# Reshaping a minibinder against an Actinophytocola Asp23/Gls24 family protein

The starting design is a helical minibinder of 81 residues, set against an Asp23/Gls24 family protein from Actinophytocola. All structures and binding effects here are computed, not measured, and may be mistaken.

Target sequence, possibly one domain of the protein: MTAATDLVHDLLAALAGVPGLRPATPVATGRAPWGWNRDAMAIDLNPAVSRGADAGHTVVVRVVATQLPLPPLVRRAEQALSAVLATSELPVTRLRLEVTDLDGAAFA

Starting binder: QSYAERMVERILRRILRVVRERAARAGGRLSLREKIALFERLVERVFEGAEEEEEELYRRFRFLAERAARRFAKRGRLLFQ

Binder helix 1 runs along target residues E98 to L102 and continues to target F107, which is surrounded by binder R14, I15, V18, L42 and V46. The end of helix 2 meets target L68 and L70, with a hydrogen bond joining the backbones of binder V46 and target L70. The following loop and helix 3 cover target P69 and P71, while binder E51 and E54 form salt bridges with target R75.

Each round mutates the incumbent, the best design so far, and is compared with it. Mutations always refer to binder residues.

## Round 1: Y3→K

Y3→K would seem to leave predicted affinity about where it was. The tyrosine, early in helix 1, rests against target E98. Lysine gives up that contact and sits near the like charge of target R96, apparently at little cost. The starting design remains the incumbent.

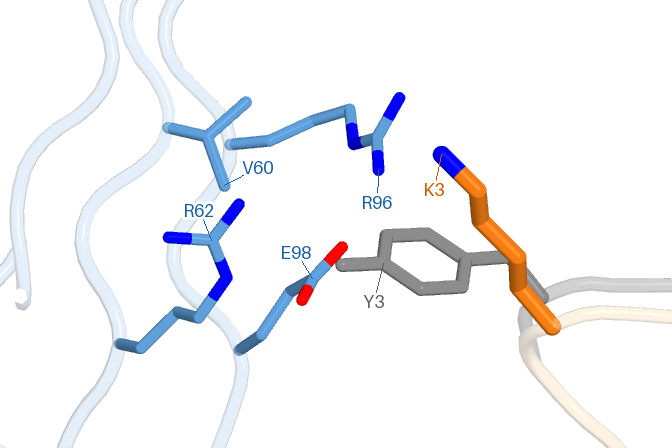
Y3→K beside target V60, R62, R96 and E98, with the old side chain gray, the new one orange and target residues blue. Here and below, any dashes link polar atoms that lie close in one sampled model; the text follows the consensus of the predictions, so the two can differ.

## Round 2: E51→K

The computed outcome of E51→K is essentially no change in binding. This loop residue still leans on target R75, but a salt bridge becomes a meeting of positive charges. Binder E54 also pairs with that arginine, which may make E51 dispensable. The mutation is not kept.

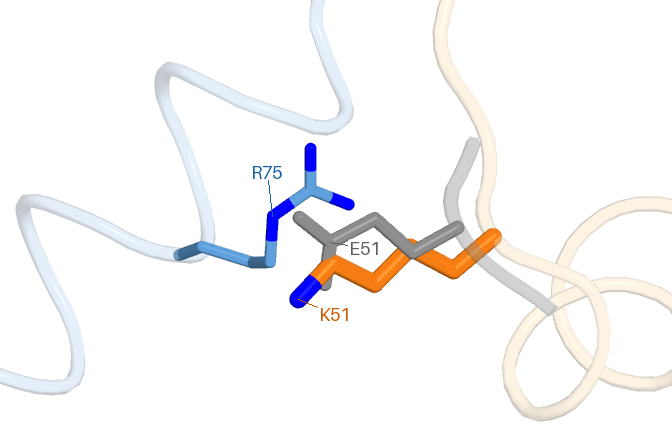
E51→K beside target R75.

## Round 3: R14→Y, I15→R, R45→M, Y58→Q

Once R14→Y, I15→R, R45→M and Y58→Q are made, the binder is predicted to hold far more loosely. In the incumbent, R14 forms a salt bridge with target D101 and hydrogen-bonds to the backbone of target L102, while the other three touch target F107, L68 and P71, respectively. The variant cannot be placed reliably, so there are no new contacts to interpret, and it is discarded.

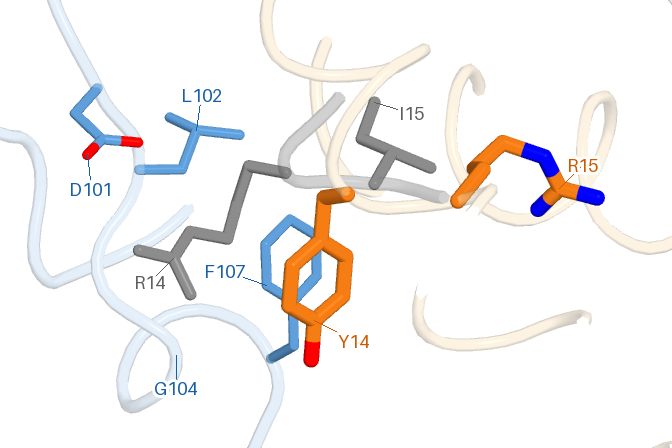
R14→Y and I15→R with target D101, L102, G104 and F107.

## Round 4: R45→S

Judged against the incumbent, R45→S confers no real change in modelled binding. The helix 2 arginine lies against target L68 and hydrogen-bonds to the backbone of target A106, whereas the short serine only grazes target L68 and P69. The arginine's contacts therefore seem to contribute little. The incumbent stays.

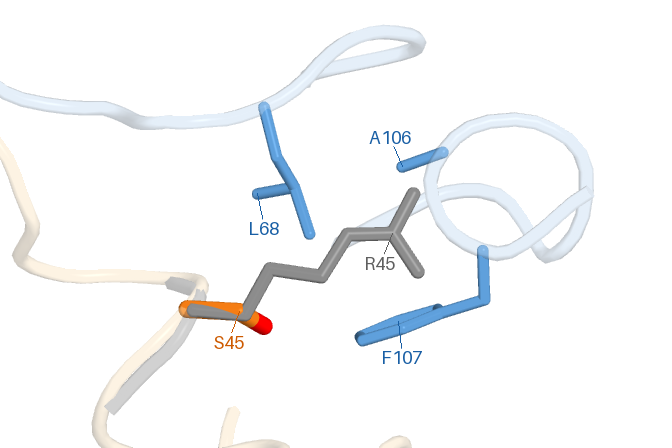
R45→S with target L68, A106 and F107.

## Round 5: R14→W, L42→F, R45→L, A50→S

Together, R14→W, L42→F, R45→L and A50→S appear to leave predicted affinity much lower. The original residues contact target D101, L102, F107, L68 and P71, but the variant has no dependable binding position and is dropped. Bulky rings at binder positions 14 and 42 might crowd target F107, though that is conjecture.

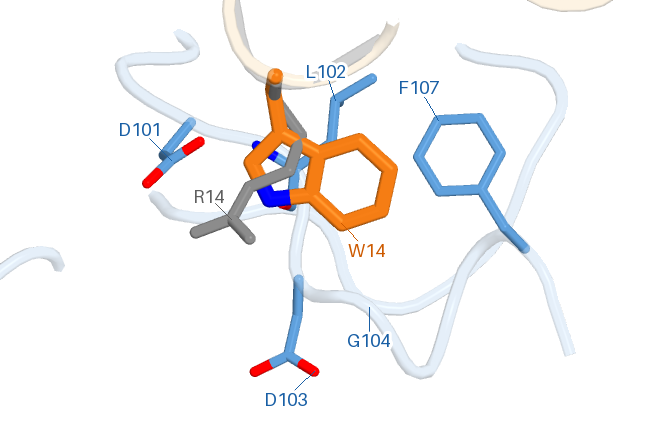
R14→W, with the variant laid onto the earlier design's pose, near target D101, L102 and F107.

## Round 6: I15→S, L42→M, R45→F, F47→Y

The expected outcome of I15→S, L42→M, R45→F and F47→Y is a loss of binding. M42 preserves contact with target F107, F45 covers target L68 and P69, and position 47 stays marginal. The small, polar S15 hardly reaches target F107, making lost hydrophobic packing a plausible but unproven cause. None is kept.

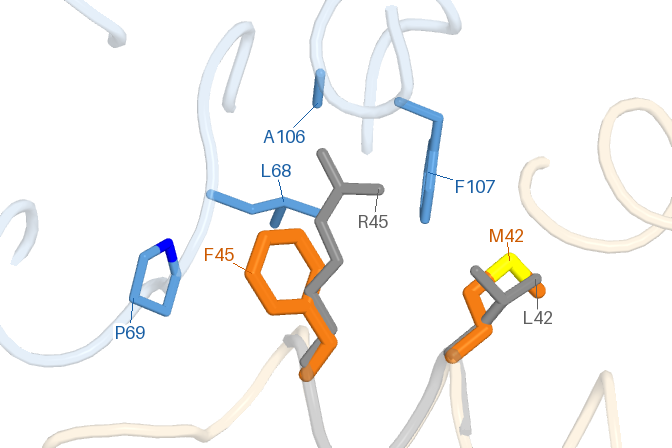
R45→F and L42→M with target L68, P69, A106 and F107.

## Round 7: I15→F

With I15→F in place, the binder is predicted to bind more loosely. Although larger than isoleucine, phenylalanine makes no lasting contact with the target, and binder V46 also loses touch with target F107. The ring probably fits this space poorly, so greater hydrophobic bulk buys nothing. The isoleucine stays.

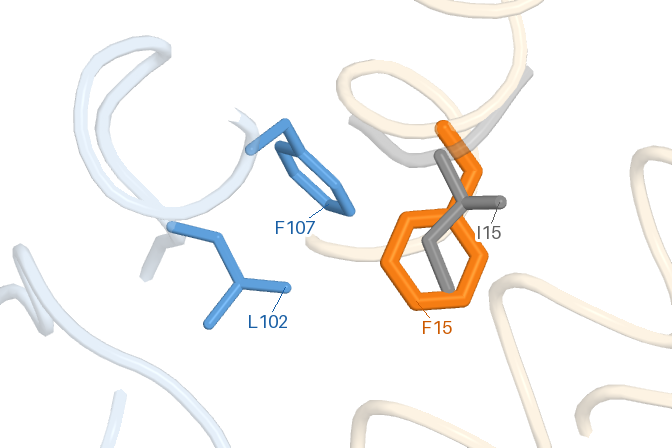
I15→F with target L102 and F107.

## Round 8: L57→R

Compared with the incumbent, L57→R confers improved predicted binding. The helix 3 leucine has no consistent target partner, but the longer, positively charged arginine reaches target E78 and forms a salt bridge, the likely source of the gain. Elsewhere, binder R10 gains a salt bridge with target D101, while binder V46 loses contact with target L102 and F107. This variant becomes the incumbent.

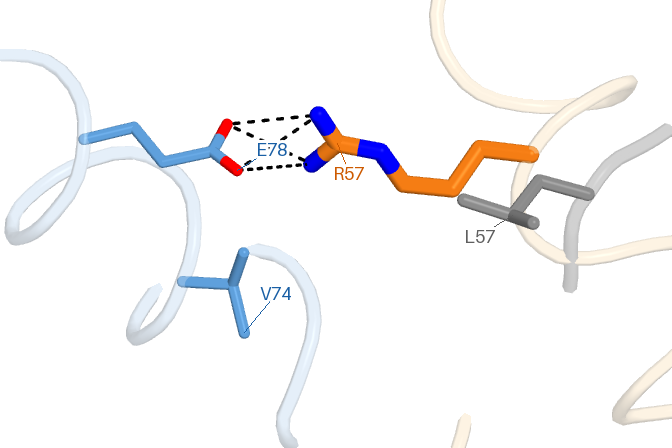
L57→R with target V74 and E78.

## Round 9: R14→T, V46→N, E51→H, E54→Y

It would seem that R14→T, V46→N, E51→H and E54→Y leave computed affinity far lower. The binder shifts, and T14 touches target V99 in place of D101, L102 and F107. N46 hydrogen-bonds to the backbone of target L70 but lacks valine's packing. Both salt bridges to target R75 vanish, as H51 moves to target P72 and Y54 merely brushes the arginine. No single loss can be blamed, and the set is rejected.

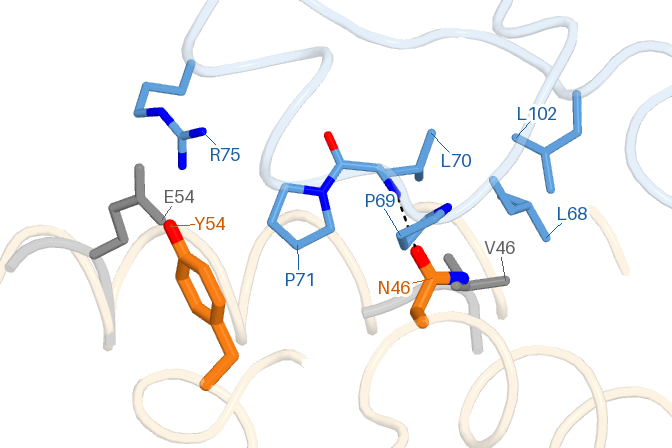
V46→N and E54→Y with target L68, L70, P71 and R75.

## Round 10: R45→Y

For R45→Y, the predicted outcome is about the same engagement of the target. Tyrosine keeps the contact with target L68, hydrogen-bonds to its backbone and also meets target P69, while binder R10 loses its salt bridge with target D101. Extra local contacts need not add up to a gain, and the incumbent stands.

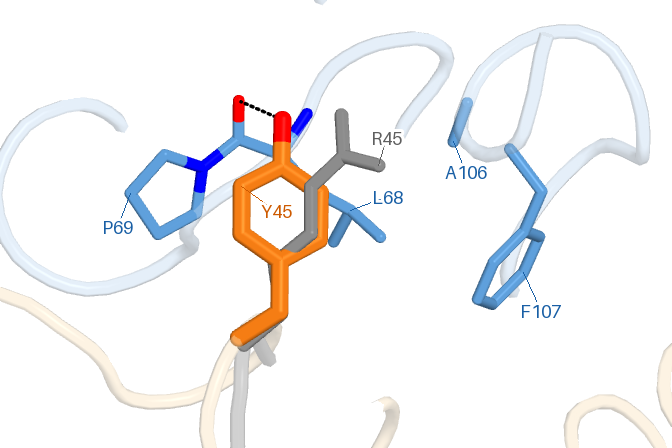
R45→Y with target L68, P69, A106 and F107.

## Round 11: M7→N, I15→V

Once M7→N and I15→V are introduced, the binder is expected to bind more tightly. Position 7 trades packing against target V99 for a hydrogen bond to target E98 and contact with T100, polar neighbours that suit an amide. The smaller V15 still reaches target F107. Binder R10 regains a hydrogen bond to the backbone of target T100 but loses its salt bridge. Either mutation could be responsible, and both pass into the new incumbent.

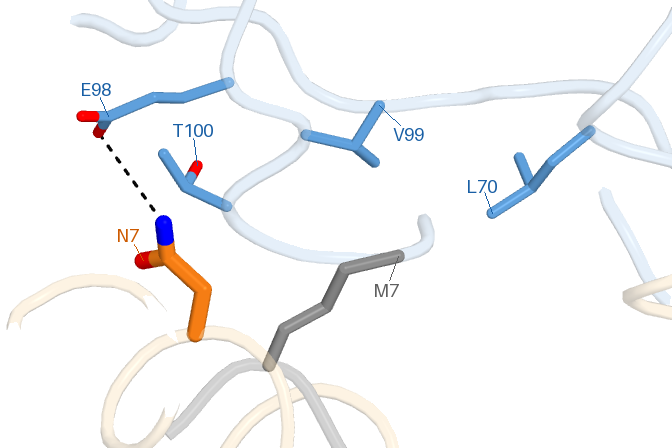
M7→N with target L70, E98, V99 and T100.

## Round 12: R22→Y, R45→S, E48→W, Y58→M

Against the incumbent, R22→Y, R45→S, E48→W and Y58→M confer greatly diminished binding in the model. Position 22 loses its hydrogen bond to the backbone of target F107, position 58 leaves target P71, and S45 and W48 only skim the surface as the binder shifts. R45→S was tolerated alone, which points toward the other mutations or their combination. All are discarded.

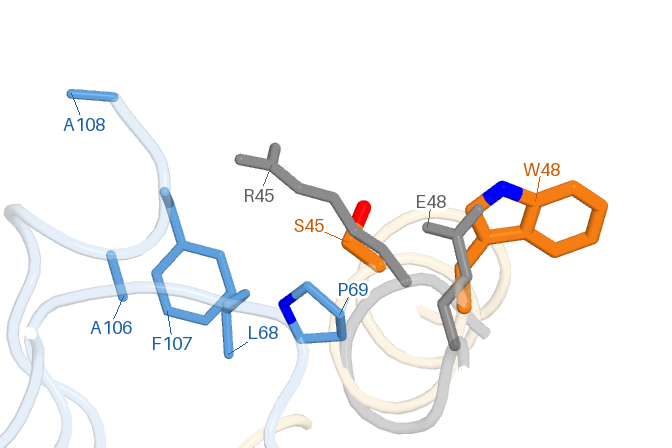
R45→S and E48→W with target L68, P69, A106 and F107.

## Round 13: N7→M, V15→I, E48→P, Q81→R

N7→M, V15→I, E48→P and Q81→R appear to leave predicted affinity lower. M7 lies against target E98 and V99 without asparagine's hydrogen bond, and I15 scarcely meets target F107. P48 retains contact with target P69, and position 81 remains outside the interface. Undoing round 11 is thus the likeliest cause, and the incumbent holds.

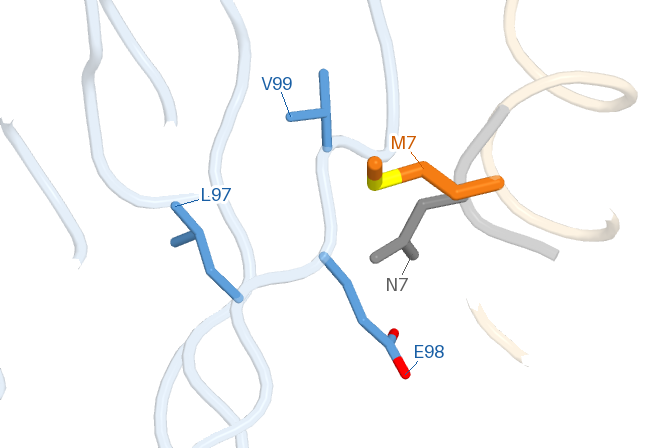
N7→M, with the old binder laid onto the new pose, beside target L97, E98 and V99.

## Round 14: R10→N, R14→F, R57→M, Y58→M

The computed result of R10→N, R14→F, R57→M and Y58→M is a large loss of binding. N10 touches target T100 and F14 lies against target L102, D103 and F107, but neither keeps its predecessor's hydrogen bond to the target backbone. The salt bridges to target D101 and E78 disappear, and neither methionine finds a steady partner. Packing seemingly cannot replace all this, and the variant is dropped.

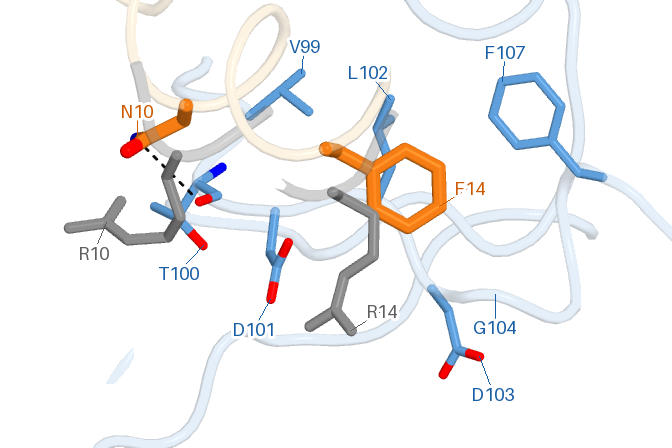
R14→F and R10→N with target T100, D101, L102, D103 and F107.

## Round 15: E48→A, F63→R

With E48→A and F63→R, the binder is predicted to bind much as before. Alanine rests on target P69 as glutamate does, suggesting that this contact needs no charge. Position 63 has no persistent target contact in either form. Neither mutation is carried forward.

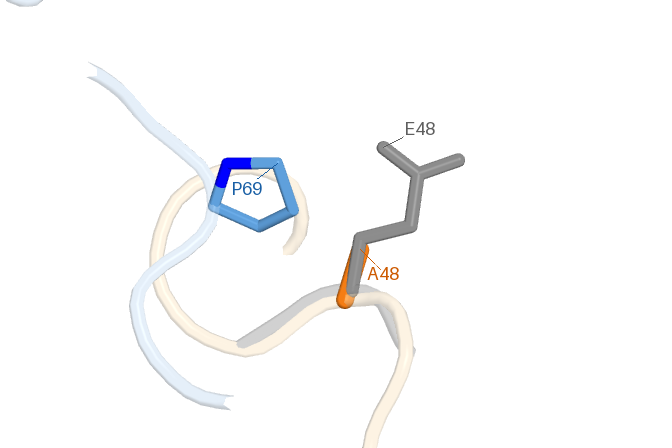
E48→A beside target P69.

## Round 16: I11→M, V46→A, F47→V, E51→T

Judged against the incumbent, I11→M, V46→A, F47→V and E51→T confer stronger predicted binding. M11 touches target V99, D101 and L102, as isoleucine does. A46 stops packing against target L70 but keeps the backbone hydrogen bond, V47 remains peripheral, and T51 gives up the salt bridge to target R75.

Elsewhere, binder R57 gains contact with target V74, and binder R14 gains target F107 while losing its salt bridge to target D101. Smaller side chains may let the helices settle differently, but the contacts do not clearly explain the gain. All four mutations enter the incumbent.

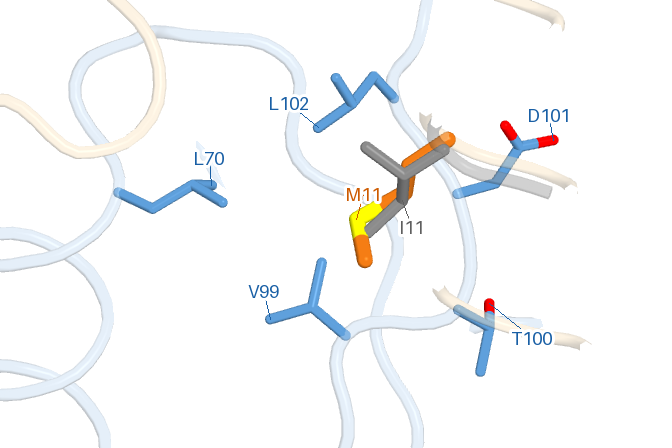
I11→M with target L70, V99, D101 and L102.

## Round 17: R10→A, R45→E

R10→A and R45→E would seem to leave modelled affinity roughly unchanged. A10 loses the hydrogen bond to the backbone of target T100, and E45 leaves target L68. Binder L42 and E48 also lose contacts, perhaps offset as binder R14 meets target G104 and binder Y58 meets target L70. The incumbent is retained.

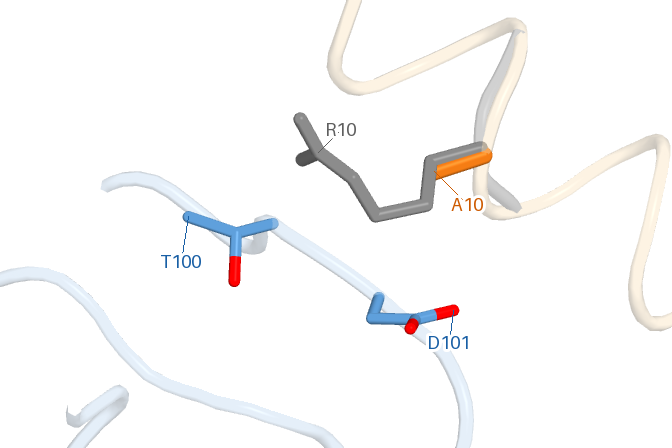
R10→A with target T100 and D101.

## Round 18: N7→E, R10→A, R14→Q, E54→L

The predicted outcome of N7→E, R10→A, R14→Q and E54→L is a severe loss of binding. No trustworthy placement emerges, so any explanation is tentative. Helix 1 loses two positive charges and gains a negative one where it faced target E98 and D101, and leucine cannot replace the salt bridge to target R75. The set is not kept.

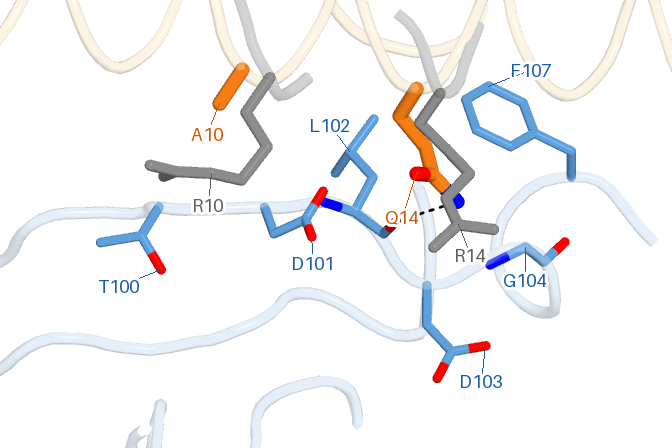
R14→Q and R10→A with target T100, D101, L102 and F107.

## The final design

The best design comes from round 16 and carries M7→N, I11→M, I15→V, V46→A, F47→V, E51→T and L57→R. It is predicted to bind far better than the start, with a confidently modelled interface.

Final binder: QSYAERNVERMLRRVLRVVRERAARAGGRLSLREKIALFERLVERAVEGATEEEEERYRRFRFLAERAARRFAKRGRLLFQ

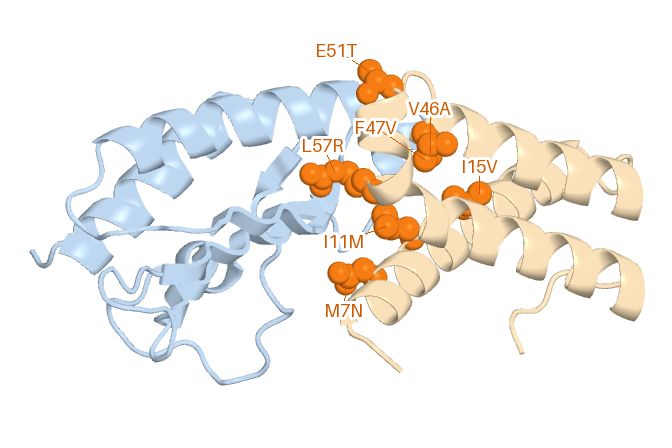
The whole final complex, with the target pale blue, the binder pale orange and side chains that differ from the start as orange spheres.

## What this target wants from a binder

Around target F107, the predictions favor aliphatic side chains: binder V15, V18 and L42, with R22 bonding to the target backbone nearby. Along target V99 to L102, they favor the combination of polar N7, hydrophobic M11 and R14, which offers both packing and a hydrogen bond to the backbone. Every variant lacking R14 fares far worse, although none changes it alone.

On the target's helix, the clearest predicted gain comes from binder R57 opposite target E78. The favored design also keeps acidic E54 against target R75, aromatic Y58 against target P71, and a small A46 whose backbone bonds to target L70.

Binder positions 3, 10, 45, 48 and 51 each tolerate some change. The predictions argue against a bulky ring at position 15 and, less directly, a polar residue there. They also disfavor combinations that remove R14 or Y58, or that strip several salt bridges and backbone hydrogen bonds at once.